Biochemist: The target is polyketide hydroxylase: MVGADPDTAVVPDGVVLNGEPGSRAPHLWMRRGGARISTLDLYERAMVLLSSESGGWHAAGAEVAASLSVPLDSYRVGAGTGADLAPEPGPEWAAAHGITPSGAVLVRPDGFVAWRHEGESADPAKSLREAVTRVLSRD

The starting minibinder is: MSAAHRRARRRLLRKLSPADRKIWRIYERALRRRRKAFPPGIKKYEVILHKATKVLLSRNPELLLDMWEVLMTAR

In silico complex, binder last:
Amino acid sequence: MVGADPDTAVVPDGVVLNGEPGSRAPHLWMRRGGARISTLDLYERAMVLLSSESGGWHAAGAEVAASLSVPLDSYRVGAGTGADLAPEPGPEWAAAHGITPSGAVLVRPDGFVAWRHEGESADPAKSLREAVTRVLSRD
Amino acid sequence: MSAAHRRARRRLLRKLSPADRKIWRIYERALRRRRKAFPPGIKKYEVILHKATKVLLSRNPELLLDMWEVLMTAR
């Protein structure tokens, strides 16, 4: 459309892509092995859990996926050899999702943030199971 | 397009009203364009995807898993 301003598309007031549940997850560049990917490429495949290399969230993701028989992919984000995704220079990934590095964010297959936990959990598997169960029961 | 995707999509469309089928096609078009866009996360596609999803799920809350199945089998 000639003359259309791309910023005039209707955007709901107060929508900020900062990882708030009920909003779409933000784009971030990551490296997965030797390849550059957008975090948006992870969605539309399964439910996704993003967390750091520590804090027990990754193991909790595997446990919950198995026990609930749901397609849930868990990615550890960080610079270490145990990470699944390495962030590129730019916005810090945990802050971009409104969590600390010890937290986790759960994203639906449609790209919406379902749930986040700001920091550590005493029982990450219980925390995550409750979140996933709530997401699925809304069906 | 895989056979699983075709089956999932047909199943979803059969359950949607004619008006909501139009919204679903708008969603699908925006998603294809978003995946081809550079850089990723272009605001106009994210807004379309956000609004279409909200409308579809508010009117068809029972179809969440059907919609996810279409998305997950499209790849």

Structural biologist: All structures here are computed, and the changes in binding reflect how a model judges each variant's interface, with nothing measured.

Biochemist: Does P39E reduce the binder's affinity for the target?

Structural biologist: No, predicted affinity increases. Pro39, in the binder's third helix, makes no lasting contact, whereas glutamate hydrogen-bonds to the target's His27 and Trp29. Both rings can donate a hydrogen bond to a carboxylate, which probably explains the gain. This design becomes the current lead.

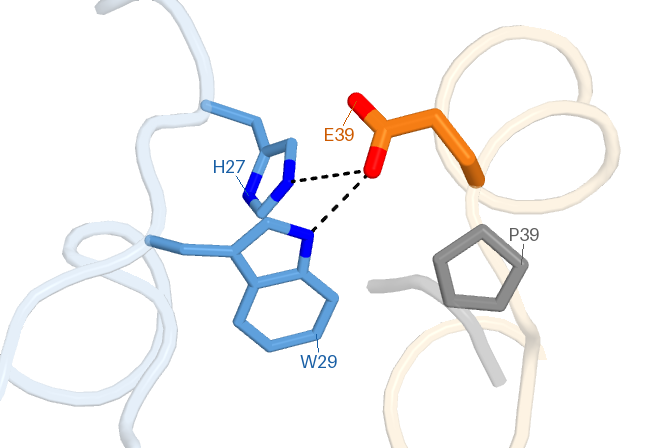
P39E beside target His27 and Trp29, with the old side chain gray, the new one orange and target residues blue. Only one of the repeated predictions is pictured each time, with dashes for its possible hydrogen bonds; a bond that most other predictions lack is treated as absent in the text.

Biochemist: Suppose E39M were present. Would this become a poorer binder?

Structural biologist: Yes, a far poorer one in the prediction, with no reliable placement on the target. Methionine presumably cannot replace glutamate's hydrogen bonds to target His27 and Trp29.

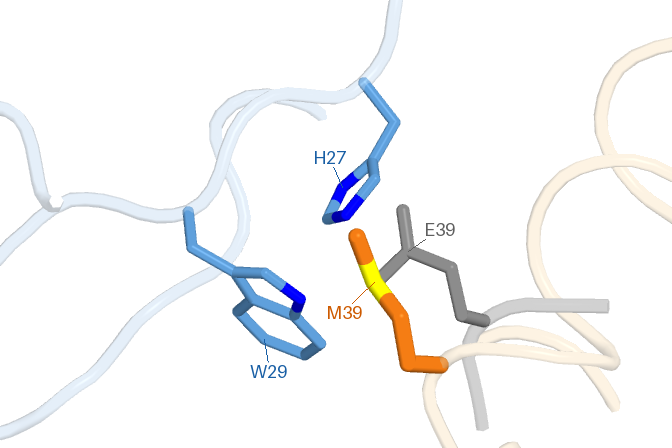
E39M with target His27 and Trp29.

Biochemist: Which direction does binding move with E46H?

Structural biologist: Sharply downward, the model says. Glu46, in helix three, forms a salt bridge with target Arg24. Histidine touches target Leu17, Arg24, Pro26 and Leu40 but loses that bridge. The binder also shifts, and its Arg34 and Arg35 lose their bridges to target Asp41 and Glu44. The acid seems to help hold the arrangement together.

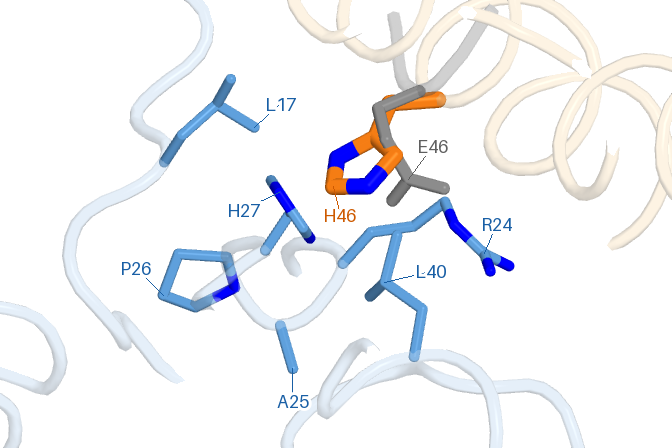
E46H among target Leu17, Arg24, Pro26 and Leu40.

Biochemist: Consider L65F. Does it raise, lower or preserve binding?

Structural biologist: It raises predicted binding. In helix four, Leu65 lies against target Asp139, while phenylalanine rests on target Leu136, probably a better partner for a hydrophobic side chain. The current lead now carries P39E/L65F.

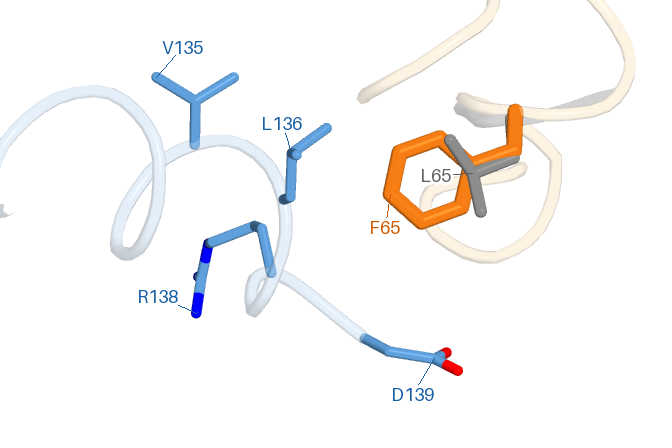
L65F near target Leu136 and Asp139.

Biochemist: Is binding preserved, improved or reduced following E46K?

Structural biologist: Greatly reduced in the model, which cannot dock this design convincingly. Lysine puts a positive charge where glutamate pairs with target Arg24. Together with the histidine result, that suggests the position needs an acid.

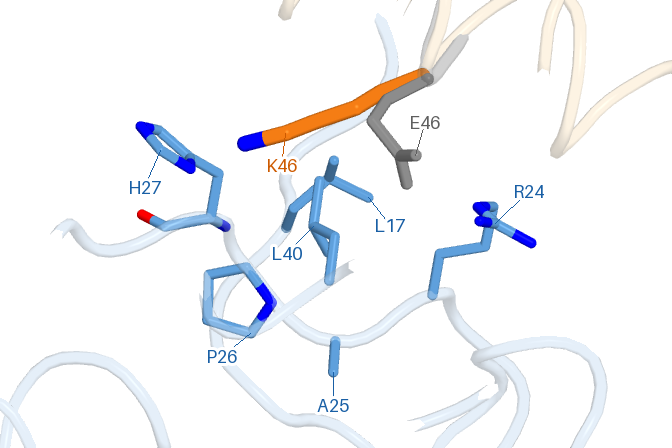
E46K overlaid on the earlier pose, near target Arg24 and Leu40.

Biochemist: Does R34M reduce affinity?

Structural biologist: Yes, predicted affinity falls steeply, and the binding mode becomes uncertain. Arg34, in helix two, lies against target Leu40 and forms salt bridges with Asp41 and Glu44. Methionine could supply packing but no charge, so those bridges apparently outweigh any repulsion from the target's nearby Arg24.

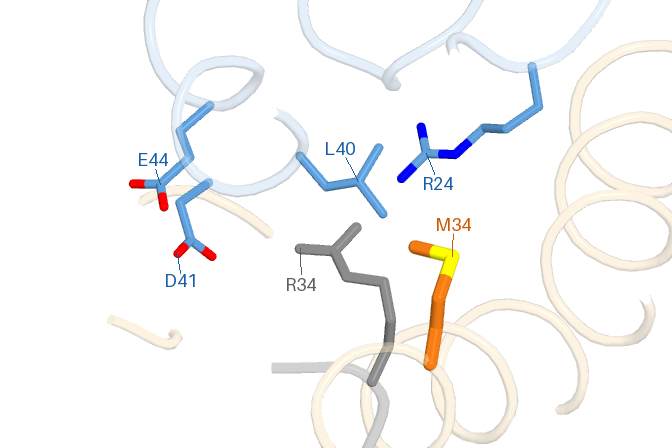
R34M with target Arg24, Leu40, Asp41 and Glu44.

Biochemist: Suppose we had E39W. Would the binder be poorer?

Structural biologist: Yes, it is predicted to be poorer, though less drastically than with methionine. Tryptophan keeps contact with target His27 but loses the hydrogen bond, and the salt bridges from binder Arg34 and Arg35 to target Asp41 and Glu44 disappear. Ring packing seems only a partial substitute for glutamate.

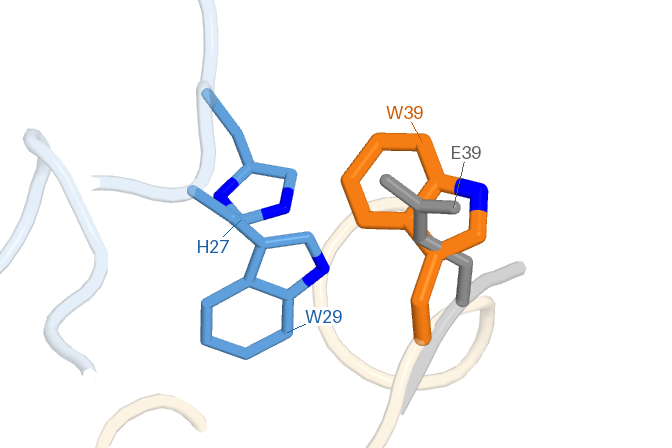
E39W beside target His27 and Trp29.

Biochemist: Which way does binding move with L57Y?

Structural biologist: Predicted binding stays about flat. Leu57, in helix three, only grazes target Arg108 and Asp110. Tyrosine hydrogen-bonds to Asp110, but the binder shifts, losing Leu49's contact with target Arg24 and Lys54's hydrogen bond to the target's Gly22 backbone. The gains and losses may cancel, and the current lead keeps leucine.

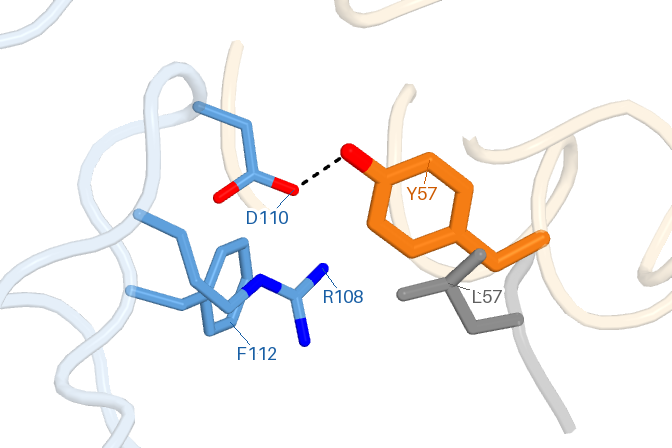
L57Y near target Arg108, Asp110 and Phe112.

Biochemist: Consider W68L. Does it raise, lower or preserve binding?

Structural biologist: It lowers computed binding substantially. Trp68, in helix four, nestles among target Met47, Arg108, Pro109, Asp110 and Val135 and hydrogen-bonds to Asp110. Leucine reaches only Pro109 and Asp110 and has no donor in its side chain. Both the indole's breadth and its NH probably matter.

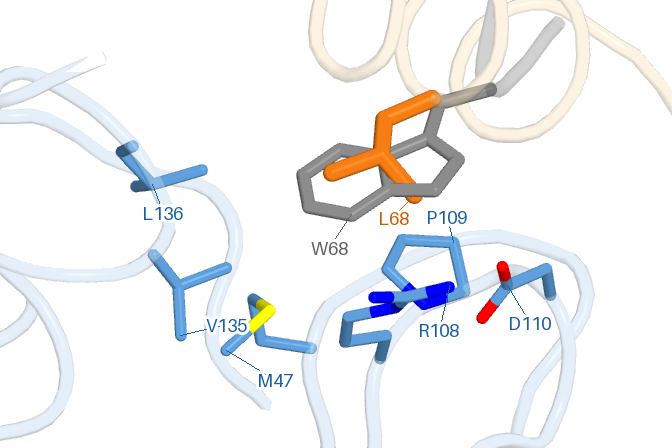
W68L among target Met47, Arg108, Pro109, Asp110 and Val135.

Biochemist: Is binding preserved, improved or reduced with H50F?

Structural biologist: The prediction is much reduced, with no dependable pose. His50, in helix three, fits against target Val15, Ser23, Arg24 and Phe112. Phenylalanine may be too large or too nonpolar for this partly polar spot, though the contacts don't say which.

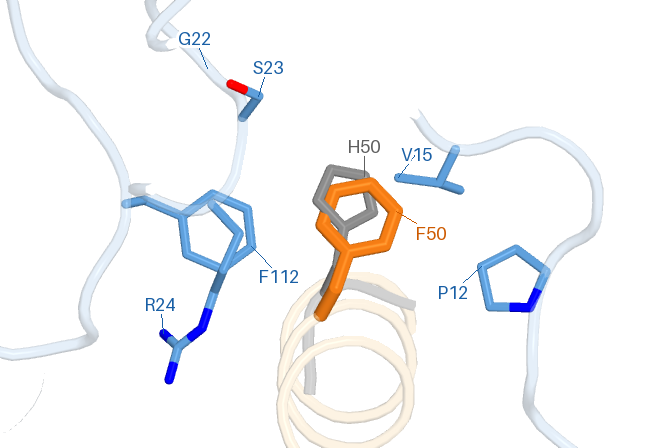
H50F among target Val15, Ser23, Arg24 and Phe112.

Biochemist: Does L49G reduce affinity?

Structural biologist: Yes, expected affinity drops a long way, and the model is unsure where the binder sits. Leu49 leans on target Arg24. Glycine removes that packing and may also loosen helix three, which carries much of the interface.

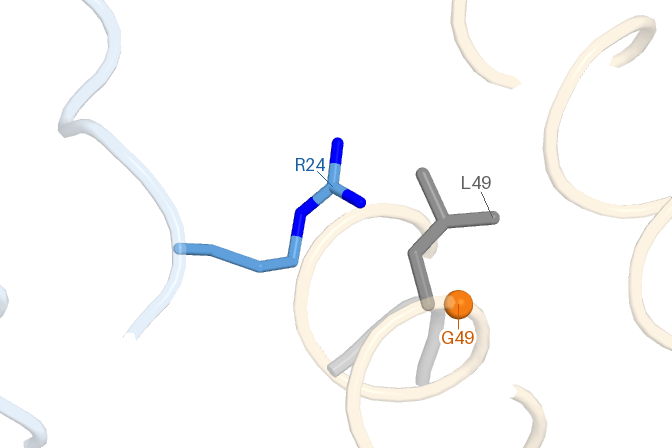
L49G next to target Arg24.

Biochemist: Suppose L64F were present. Would that make a poorer binder?

Structural biologist: Yes, a much poorer one by prediction, without a credible docked arrangement. Leu64, in helix four, only brushes target Arg108 and Asp110, so lost contacts hardly explain it. The ring might crowd the interface or the binder's own helices.

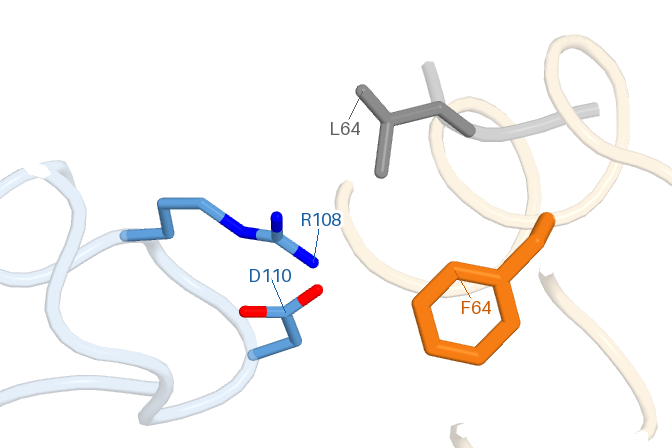
L64F overlaid on the earlier pose, near target Arg108 and Asp110.

Biochemist: Which direction does binding go with R25F?

Structural biologist: Upward, according to the model. Neither arginine nor phenylalanine at this helix-two position keeps contact with the target, so the interface offers no explanation. An effect on the binder's own fold is possible. The current lead becomes R25F/P39E/L65F.

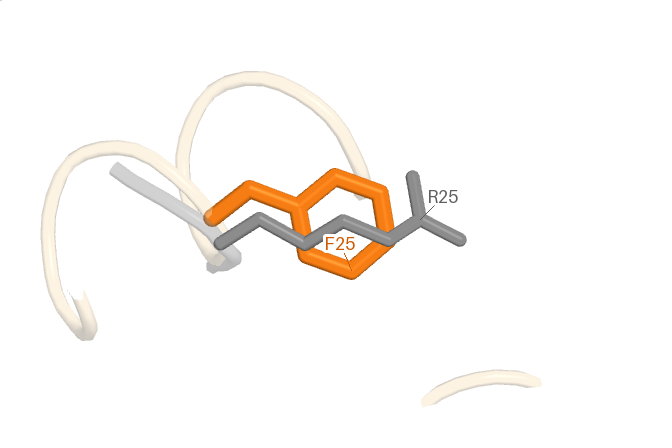
R25F, with no target residue close enough to draw.

Biochemist: Consider V47I. Does it raise, lower or preserve binding?

Structural biologist: It preserves predicted binding. Both branched side chains touch target Val15 from helix three, and binder Lys51 now touches it too. The extra carbon seems to fit without adding much, so valine stays.

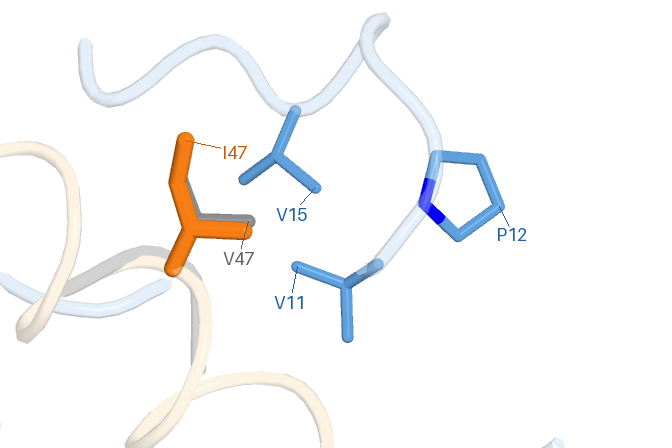
V47I near target Val11, Pro12 and Val15.

Biochemist: Is binding preserved, improved or reduced after R33K?

Structural biologist: Preserved, as modelled. This helix-two position keeps its positive charge, and neither residue has a persistent target partner. The mutation is not carried forward.

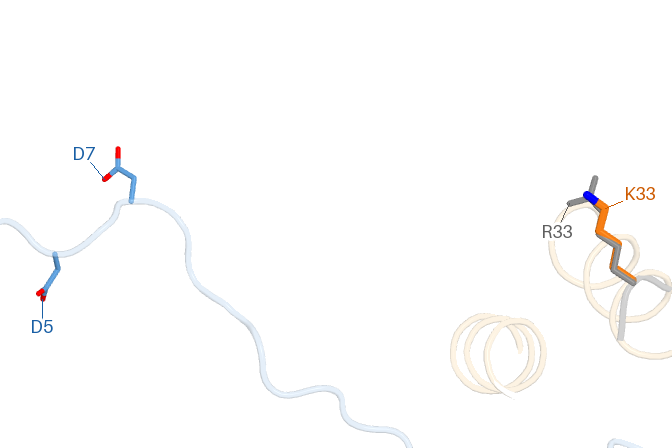
R33K with target Asp5 and Asp7.

Biochemist: Now that the current lead includes R25F, does L64F reduce affinity?

Structural biologist: Yes, predicted affinity again falls heavily, with no trustworthy pose. Leu64 still only skims target Arg108 and Asp110, and whatever disfavors the larger ring persists in this background.

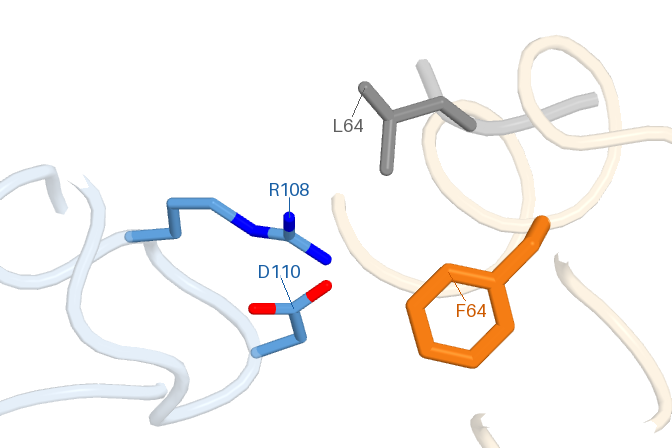
L64F in the R25F background, overlaid on the earlier pose near target Arg108 and Asp110.

Biochemist: Suppose K51V were present. Would the binder be poorer?

Structural biologist: No, it is predicted to be about as good. Helix three trades Lys51's salt bridge with target Asp13 for valine's contact with target Pro12. Binder Ile26 also reaches target Ala4, and binder Arg29 reaches Ala4 and Pro6. Either the bridge contributes little or these contacts compensate. Lysine stays.

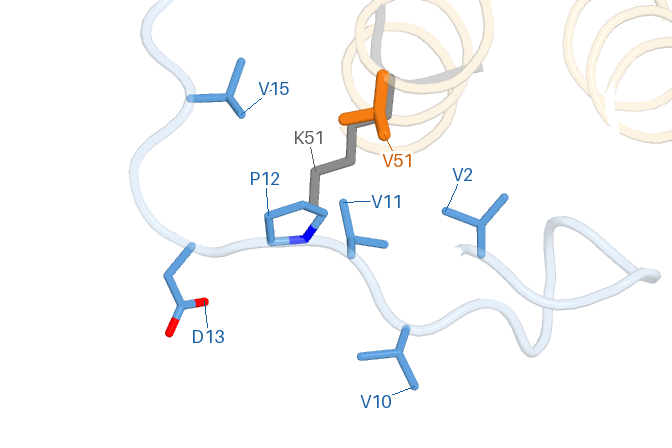
K51V near target Pro12, Asp13 and Val15.

Biochemist: Which way does binding move with V55I?

Structural biologist: Nowhere much in the prediction. Neither side chain engages the target from this helix-three position, and the two are chemically alike. The current lead is unchanged.

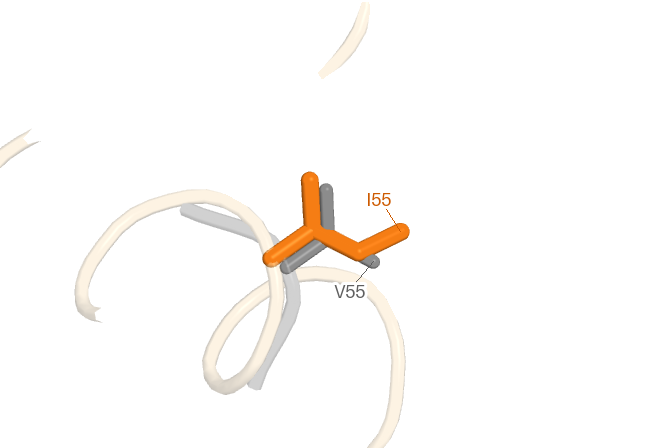
V55I, with no target residue within drawing range.

Biochemist: Consider R29D. Does it raise, lower or preserve binding?

Structural biologist: Computed binding is preserved despite the charge reversal, probably because neither residue makes a stable target contact from this part of helix two. The mutation is not kept.

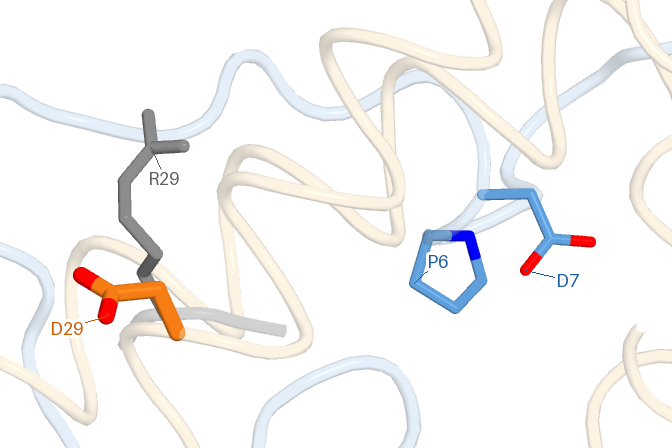
R29D with target Pro6 and Asp7.

Biochemist: Which design is best overall?

Structural biologist: R25F/P39E/L65F, which has a confidently modelled interface and is predicted to bind far better than the starting design.

Its sequence is: MSAAHRRARRRLLRKLSPADRKIWFIYERALRRRRKAFEPGIKKYEVILHKATKVLLSRNPELLFDMWEVLMTAR

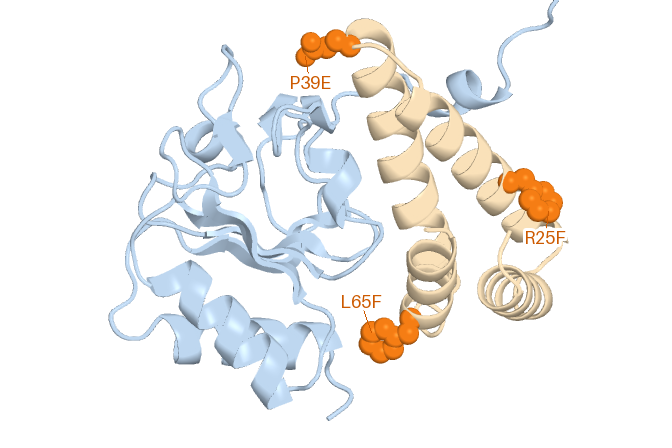
The final complex, with the target pale blue, the binder pale orange and the mutated side chains as orange spheres.

Biochemist: What does this target want from a binder?

Structural biologist: The predictions favor matched charges and well-fitted packing. Binder position 34 wants arginine facing target Asp41 and Glu44, position 46 an acid facing target Arg24, and position 39 glutamate to accept hydrogen bonds around target His27 and Trp29. Binder Leu49 and His50 should stay against target Arg24, with the histidine also meeting Val15 and Phe112. In helix four, the model favors Phe65 on target Leu136 and Trp68 across target Arg108, Pro109, Asp110 and Val135. It also prefers phenylalanine at binder position 25, for reasons the contacts don't reveal.

The predictions argue against removing the charges at binder positions 34, 39 and 46, shrinking 49 or 68, or placing phenylalanine at 50 or 64. Positions 29, 33, 47, 51, 55 and 57 tolerate the substitutions tried, without a clear predicted gain.